The target was a bacterial YceI family protein, or possibly one domain of it: MWQRFELDPGRSEVRVVAQSSLHPIEATAKSVTGSFVATINKNDEVELPRGREAAGSLRIESSEFHSGNPLLDRETRRRLDTRRHPTIEGVLTGATATAGGYLLRGEVTCMGVTREVRGEVRLEARDGTIALHGSHGFDIRDWGIKPPRLLALKVHPDVEVQLQAVAIEVDG

The starting design was a 64-residue minibinder: MFDDLSPEEKFFLKIIIAYLSFYIVKHKLSTAAFDALLDLAAEVFDEDDDDIDELGDYFEKKLN

Folding the sequences together gives this model.
Amino acid sequence: MWQRFELDPGRSEVRVVAQSSLHPIEATAKSVTGSFVATINKNDEVELPRGREAAGSLRIESSEFHSGNPLLDRETRRRLDTRRHPTIEGVLTGATATAGGYLLRGEVTCMGVTREVRGEVRLEARDGTIALHGSHGFDIRDWGIKPPRLLALKVHPDVEVQLQAVAIEVDG
Amino acid sequence: MFDDLSPEEKFFLKIIIAYLSFYIVKHKLSTAAFDALLDLAAEVFDEDDDDIDELGDYFEKKLN
Repeated sequence: MWQRFELDPGRSEVRVVAQSSLHPIEATAKSVTGSFVATINKNDEVELPRGREAAGSLRIESSEFHSGNPLLDRETRRRLDTRRHPTIEGVLTGATATAGGYLLRGEVTCMGVTREVRGEVRLEARDGTIALHGSHGFDIRDWGIKPPRLLALKVHPDVEVQLQAVAIEVDG
Repeated sequence: MFDDLSPEEKFFLKIIIAYLSFYIVKHKLSTAAFDALLDLAAEVFDEDDDDIDELGDYFEKKLN
């Protein structure tokens, strides 16, 4: 029987790692929200509906990325155009089981541009919750995002996006 | 401290900060020095300050 799980915003975050002209830059968005359909089987293994029956969504406030430097965060907000596009949204469109978890397919909308994405995720059952770990590389120019620049610091367009989340079963 | 500076004095400080950012990167100096320079920049440049983009463009063209 398929159940609905919701991300716990207090235990769910997205971290972006980008190379730059100087050293790697890390920015983290906390309070990631979303939901998906899954079941935890008798062996405490997480199962997702296969193929197009996979269902889920993800939402990030685009202004919530923090790098530790307020000028870089301002530049990031400008490059993401957070006033006109306050959310980054993902919709799960497919799932294929792999030896280590699932290969997910989805559509990510950022800056009003929607692109198909793929990424592997590992899902672990923990005391009736599901821990999610995923990482995938993206070229931010696919969404029309110009790489941030702050004086001599230039951020490269190829970024690694890491999801770390905990999901809780909900009634309905 | 920087609130006591005239607009002209503040602008010269912005020029110095922008120049040094490119100098540090060009000569592969300390990343800690660059990070400290960015902390200083956060105190001198306002969040809506177009000078940071303009000076960055100027010195990138001039020095690279």

The site combined the target's Arg149 to Lys154 loop, which has a hydrophobic middle and basic ends, a loop carrying Leu22 and His23, and a mostly helical stretch from Asn69 to Arg78. The binder's helix 1 lay against target Leu151 and Ala152, helix 2 ran from Leu22 and His23 across to Pro70 and Leu71, and helix 3 offered acidic side chains to Arg78, Arg149 and Lys154. All structures and outcomes here were computed, and none was tested in the lab. Each variant was made from and compared with the best design so far, called the parent.

## Variant 1

I17Y + F22V + D35H ranked far lower than the starting design. In the parent's helix 1, Ile17 grazed target Leu151 and Phe22 rested on Leu151 and Ala152, while Asp35 in helix 2 hydrogen bonded to target His23. The variant could not be placed reliably. Losing either the aromatic packing or the carboxylate could have hurt, but the three effects could not be separated.

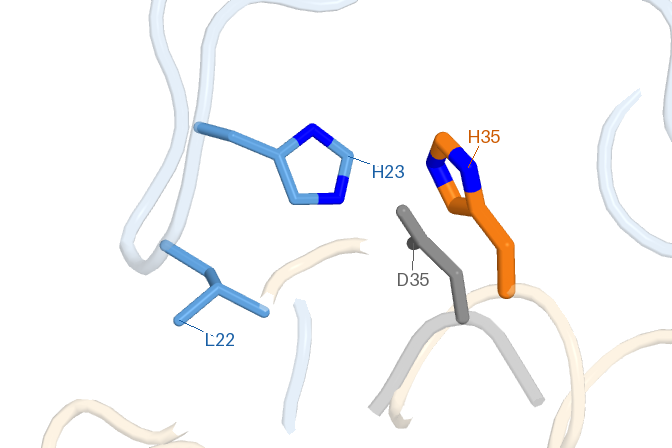
D35H beside target Leu22 and His23, with the old side chain in gray, the new one in orange and target residues in blue. These views use one predicted model apiece and draw its polar contacts as dashes; only those that persist from model to model count as bonds in the text.

## Variant 2

D35E + D39M + E47L also ranked far lower. Binder Asp35 had bonded to target His23, Asp39 had brushed Asn69, and the loop residue Glu47 had a backbone hydrogen bond with Arg74. No dependable complex emerged. Lengthening one acid and making two others hydrophobic may have suited these polar partners poorly.

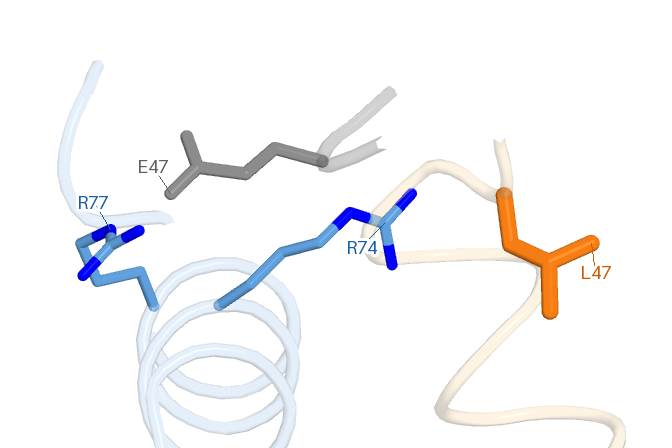
E47L near target Arg74 and Arg77, with the variant laid onto the parent's pose.

## Variant 3

With D35S + A41Y + E60F, the design ranked far lower, and its position on the target was uncertain. The mutations shortened the binder's partner for target His23, put a large ring where Ala41 had just reached target Leu71, and removed the helix 3 carboxylate that paired with target Arg149 and Lys154. Any of these could have been costly.

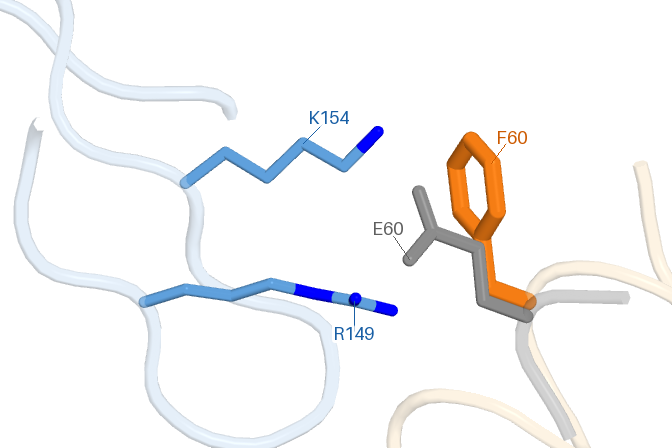
E60F with target Arg149 and Lys154.

## Variant 4

A42V ranked about level with the parent and was not kept. Alanine and valine at this helix 2 position both sat against target Pro70 and Leu71. There was apparently room for two more methyl groups, but they found no new partner.

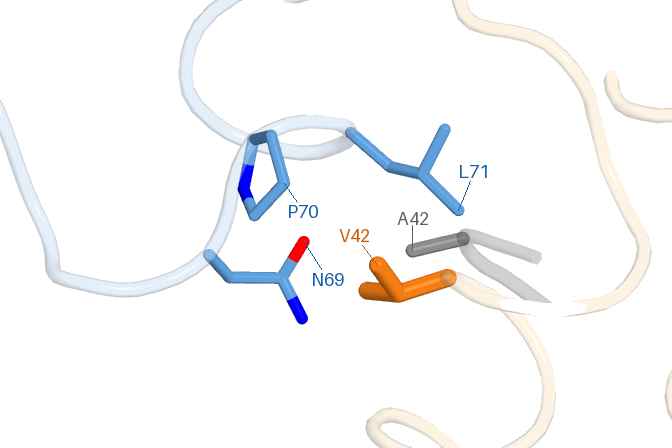
A42V next to target Asn69, Pro70 and Leu71.

## Variant 5

L38K + I52F ranked far lower. Binder Leu38 in helix 2 had touched target Leu150, and Ile52 in helix 3 had touched Leu150 and Leu151. Burying a lysine charge among leucines was a plausible problem, although without a trustworthy model of the complex, the bulkier phenylalanine remained a suspect too.

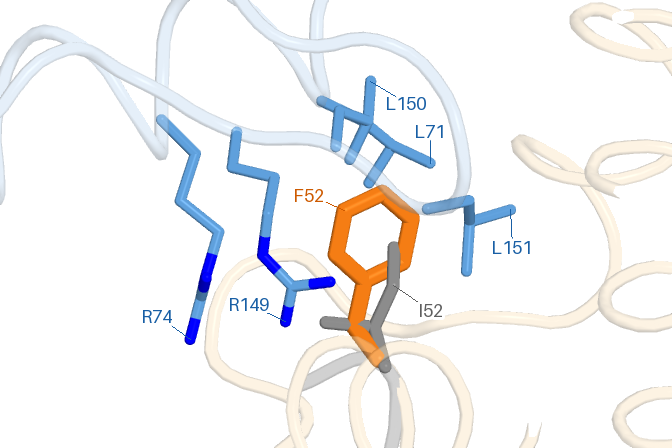
I52F superimposed on the parent's pose, among target Leu71, Arg74 and Arg149 to Leu151.

## Variant 6

I52Y ranked higher and became the parent. Where isoleucine had met only target Leu150 and Leu151, tyrosine lay against Leu71, Glu75, Arg149 and Leu151 and hydrogen bonded to the backbone of Arg149 and Leu151. The gain probably came from a ring that spanned the target's helix and loop, tipped by a hydroxyl able to both donate and accept a hydrogen bond. Binder Ile17 and Leu38 also gained packing with target Leu151, while Val25 shifted from Ala152 to Leu153 and Phe22 lost its contacts with that loop.

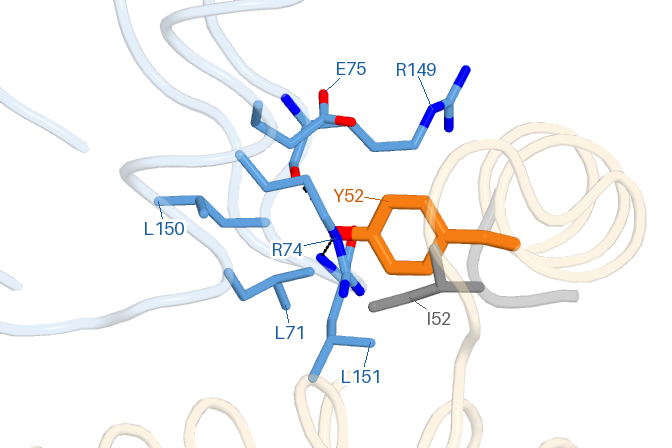
I52Y among target Leu71, Arg74, Glu75 and Arg149 to Leu151.

## Variant 7

D39F left the ranking essentially unchanged, so the parent stayed. Binder Asp39, which by now hydrogen bonded to target Asn69, gave way to a ring resting on Asn69 and Pro70. Trading a polar bond for nonpolar contact seemed to come out even, along with a few contacts gained and lost elsewhere.

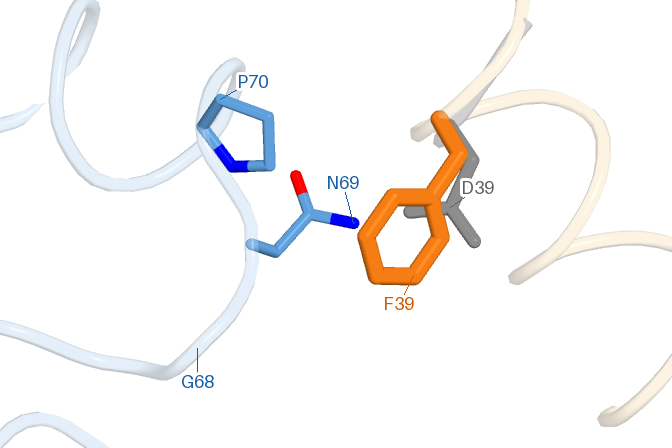
D39F beside target Gly68, Asn69 and Pro70.

## Variant 8

E47D + Y52W ranked far lower and gave no reliable placement. Binder Glu47 had leaned on target Arg74, and aspartate has a shorter reach. Tryptophan is larger than the binder's Tyr52 and lacks the hydroxyl suited to the backbone of target Arg149 and Leu151. Either mutation might have been enough.

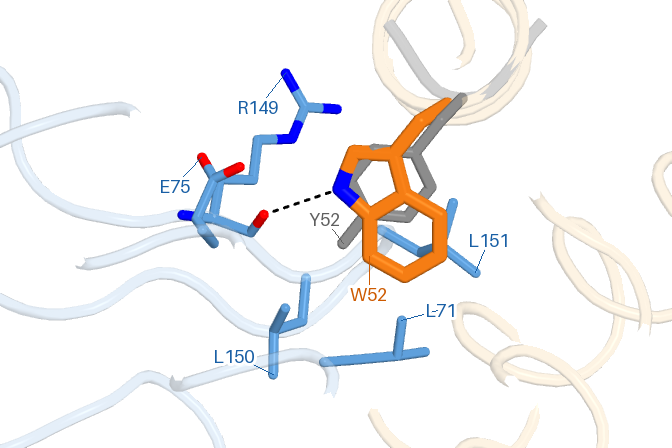
Y52W with target Leu71, Glu75 and Arg149 to Leu151.

## Variant 9

The pair D48W + E60D ranked far lower as well. Asp48, in a binder loop, had only skimmed target Arg78, whereas Glu60 had formed a salt bridge with target Arg149. A bulky ring may have disturbed the loop, or the shorter acid may have fallen short of its partner, but the predicted complex was too uncertain to tell.

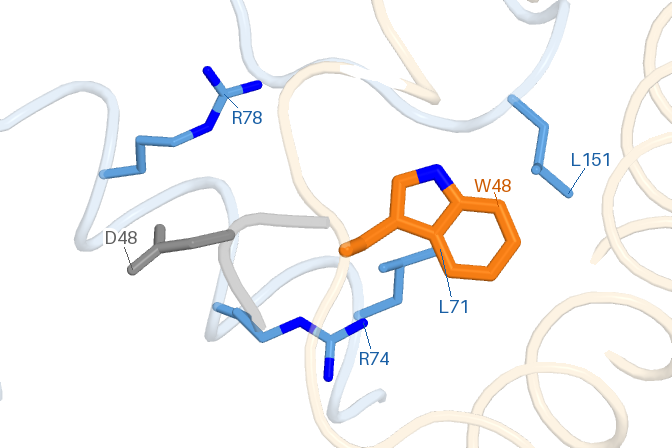
D48W overlaid on the parent's pose, near target Leu71, Arg74, Arg78 and Leu151.

## Variant 10

A32E + F34I ranked higher, and both helix 2 mutations were carried forward. Binder position 32 had no steady contact before or after. Phe34 had touched target Leu22 and Leu153, while Ile34 kept only Leu22. Binder Phe22 and Val25 regained target Ala152 and Ala42 gained a backbone hydrogen bond with target Arg74, although a few other contacts went. The smaller side chain may have let the helices settle differently, but neither mutation was tested alone.

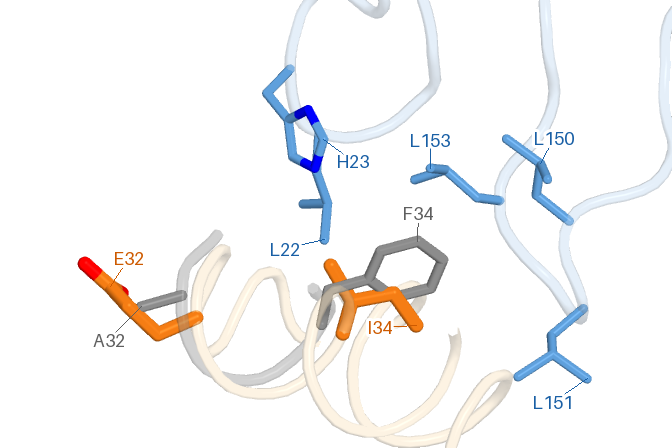
F34I and A32E with target Leu22, His23, Leu150, Leu151 and Leu153.

## Variant 11

On its own, L38Q ranked far lower. Binder Leu38 had nestled among target Leu71, Leu150 and Leu151. Glutamine kept Leu71 and added a hydrogen bond to target Asn69, but let go of both loop leucines. In this parent, the new bond apparently did not repay the lost hydrophobic contact.

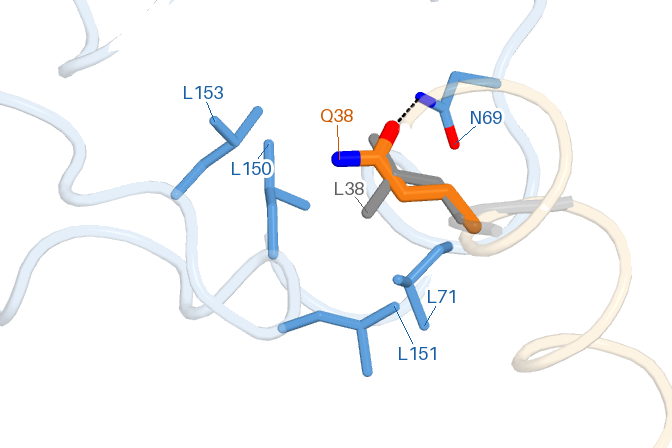
L38Q among target Asn69, Leu71, Leu150, Leu151 and Leu153.

## Variant 12

I34V + E60K ranked lower. Binder Val34 still reached target Leu22 and added Leu153, but Lys60 had no steady partner where Glu60 had paired with target Lys154. Reversing the charge near a lysine was a likely cost. However, binder Val25, Lys28 and Thr31 also lost packing with target Leu153, Leu22 and His23, respectively, so the valine could have contributed.

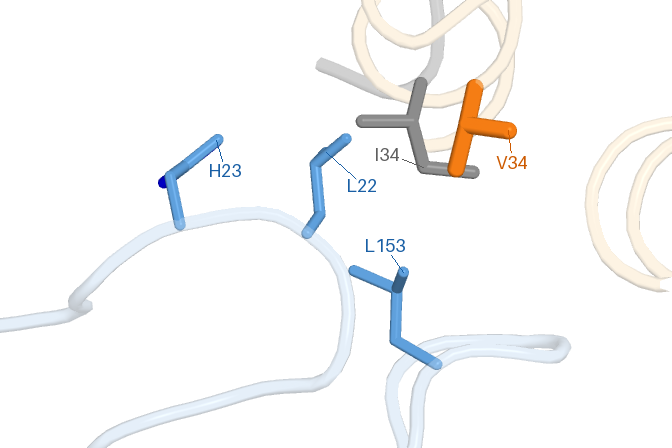
I34V beside target Leu22, His23 and Leu153.

## Variant 13

E32A + L38Q + D39N ranked higher and became the parent. Binder position 32 returned to alanine, still without a steady contact. This time Gln38 bonded to both target Asn69 and the backbone of Leu150 while retaining leucine's contacts with Leu71 and Leu151. Binder Asn39 settled against target Pro70, which aspartate had only grazed, and Asp35 lost its hydrogen bond to target His23.

The same glutamine had fared badly in variant 11, so the background mattered. Removing one or both negative charges from helix 2 may have let its amide satisfy partners on both sides of the site.

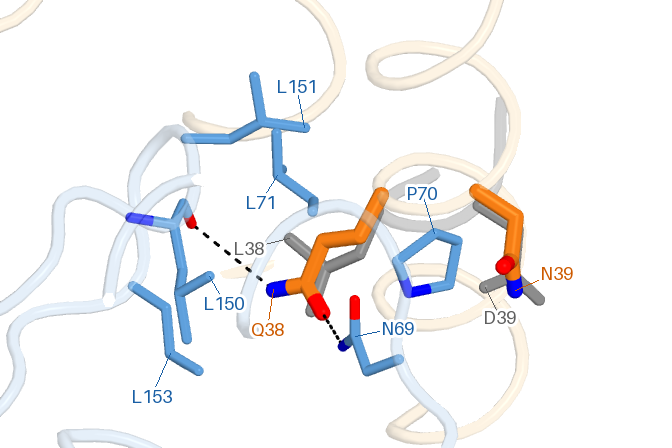
L38Q and D39N with target Asn69 to Leu71, Leu150, Leu151 and Leu153.

## Variant 14

Q38R + A42G ranked far lower, with no credible docked arrangement. Arginine brought length and charge to the spot where binder Gln38 had linked target Asn69 and Leu150. Glycine removed the methyl group that met target Pro70 and Leu71, and it tends to destabilize helices. Both were plausible causes.

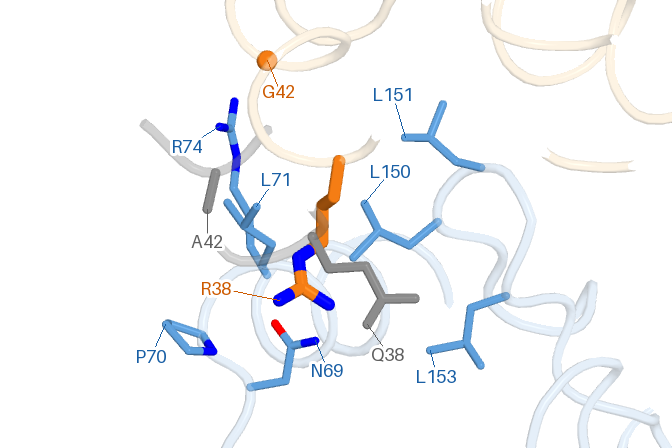
Q38R and A42G near target Asn69 to Leu71, Arg74, Leu150 and Leu151.

## Variant 15

Combining Q38L + Y52L gave a variant that ranked far lower. Binder Leu38 touched only target Leu150, and Leu52 only Leu71 and Leu151. All the hydrogen bonds from these two positions disappeared, and binder Asp53 came close to the like-charged target Glu75. Since Leu38 had served in earlier parents, losing the tyrosine seemed the likelier cause, though this variant did not isolate it.

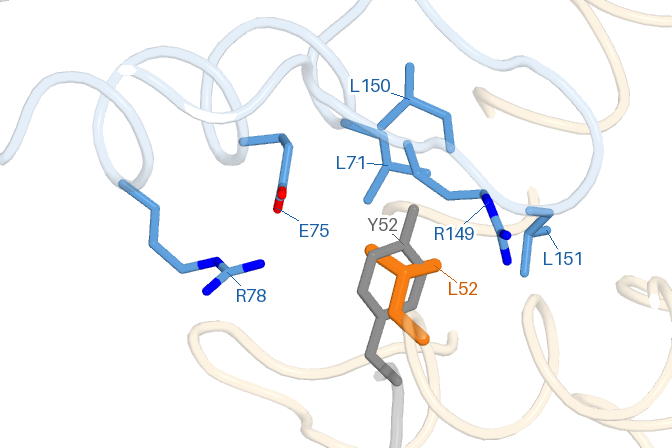
Y52L among target Leu71, Glu75, Arg78 and Arg149 to Leu151.

## Variant 16

E47D alone ranked far lower. Binder Glu47 had lain against target Arg74, and with one methylene fewer the binder could no longer be positioned with confidence. The charge was unchanged, which suggested that reach or loop shape mattered. It also meant that the drop in variant 8 could not be pinned on tryptophan.

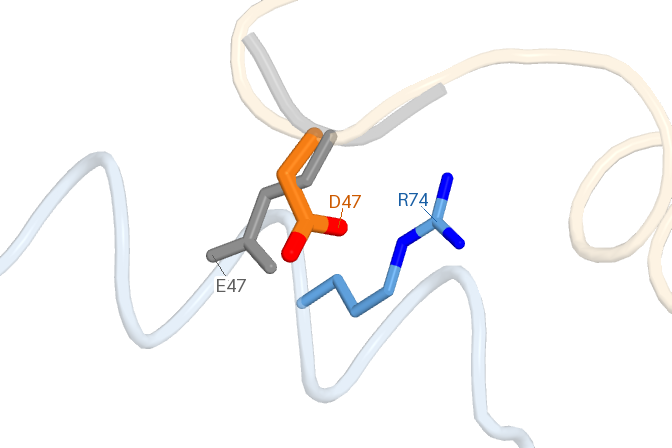
E47D beside target Arg74.

## Variant 17

L37M + D53E ranked far lower than the parent. In helix 2, Met37 only brushed target Leu151, which Leu37 had packed against, and binder Gln38 lost that contact too. In helix 3, Glu53 kept aspartate's salt bridges to target Arg78 and Arg149 and added Arg79, but approached Glu75. Repulsion, looser packing or both may have outweighed the extra salt bridge.

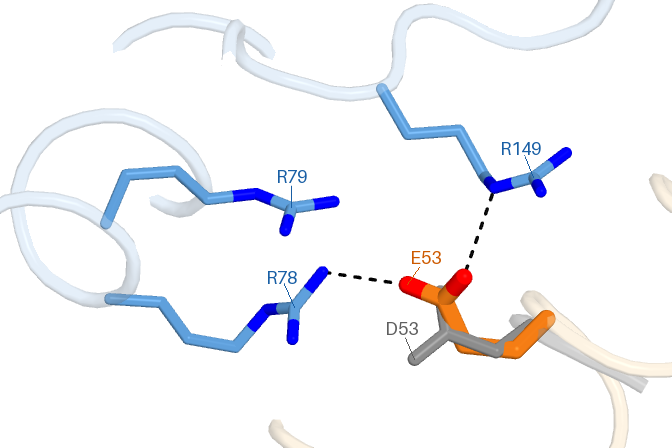
D53E with target Arg78, Arg79 and Arg149.

## Variant 18

A18M + T31V ranked higher and was kept. Ala18 in helix 1 had made no steady contact, whereas the longer, flexible Met18 reached target Leu151. In helix 2, Val31 sat against target His23 as threonine had, with a methyl in place of the hydroxyl. Fuller burial of Leu151 was a reasonable explanation, but the valine may also have helped.

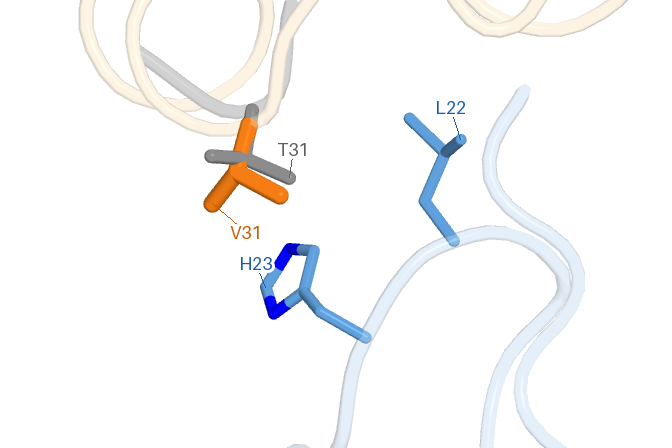
T31V next to target Leu22 and His23.

## The final design and what the target wants

Variant 18 was the best overall and ranked far higher than the start, with a confidently predicted interface. It carried A18M + T31V + F34I + L38Q + D39N + I52Y.

Its sequence was: MFDDLSPEEKFFLKIIIMYLSFYIVKHKLSVAAIDALQNLAAEVFDEDDDDYDELGDYFEKKLN

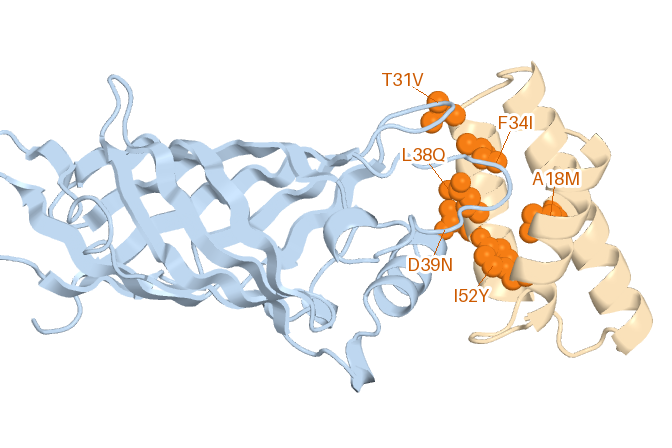
The whole final complex, with the target in pale blue, the binder in pale orange and side chains that differ from the start as orange spheres.

The predictions favored a binder that surrounded target Leu151 with hydrophobic groups while hydrogen bonding to the backbone of its loop. Binder Ile17, Met18, Leu37 and Ala41 supplied packing, and Ser21, Gln38 and Tyr52 supplied both packing and backbone bonds. Tyr52 had the clearest support, having raised the ranking by itself, whereas Gln38 was favored only alongside Ala32 and Asn39.

Around that center, the favored design had Phe22 and Val25 over target Ala152, aliphatic residues at binder positions 31 and 34 against target His23 and Leu22, and a small side chain at 42 against target Pro70 and Leu71, where valine did as well as alanine. It kept Glu47 against target Arg74, with the acids Asp53, Asp57 and Glu60 facing target Arg78, Arg149 and Lys154.

The predictions argued most directly against shortening binder Glu47 or introducing Gln38 without its accompanying mutations. With less certainty, because these changes came in combinations, they also disfavored a positive charge at binder position 38 or 60, glycine at 42, and replacing Asp35, Leu37, Tyr52, Asp53 or Glu60.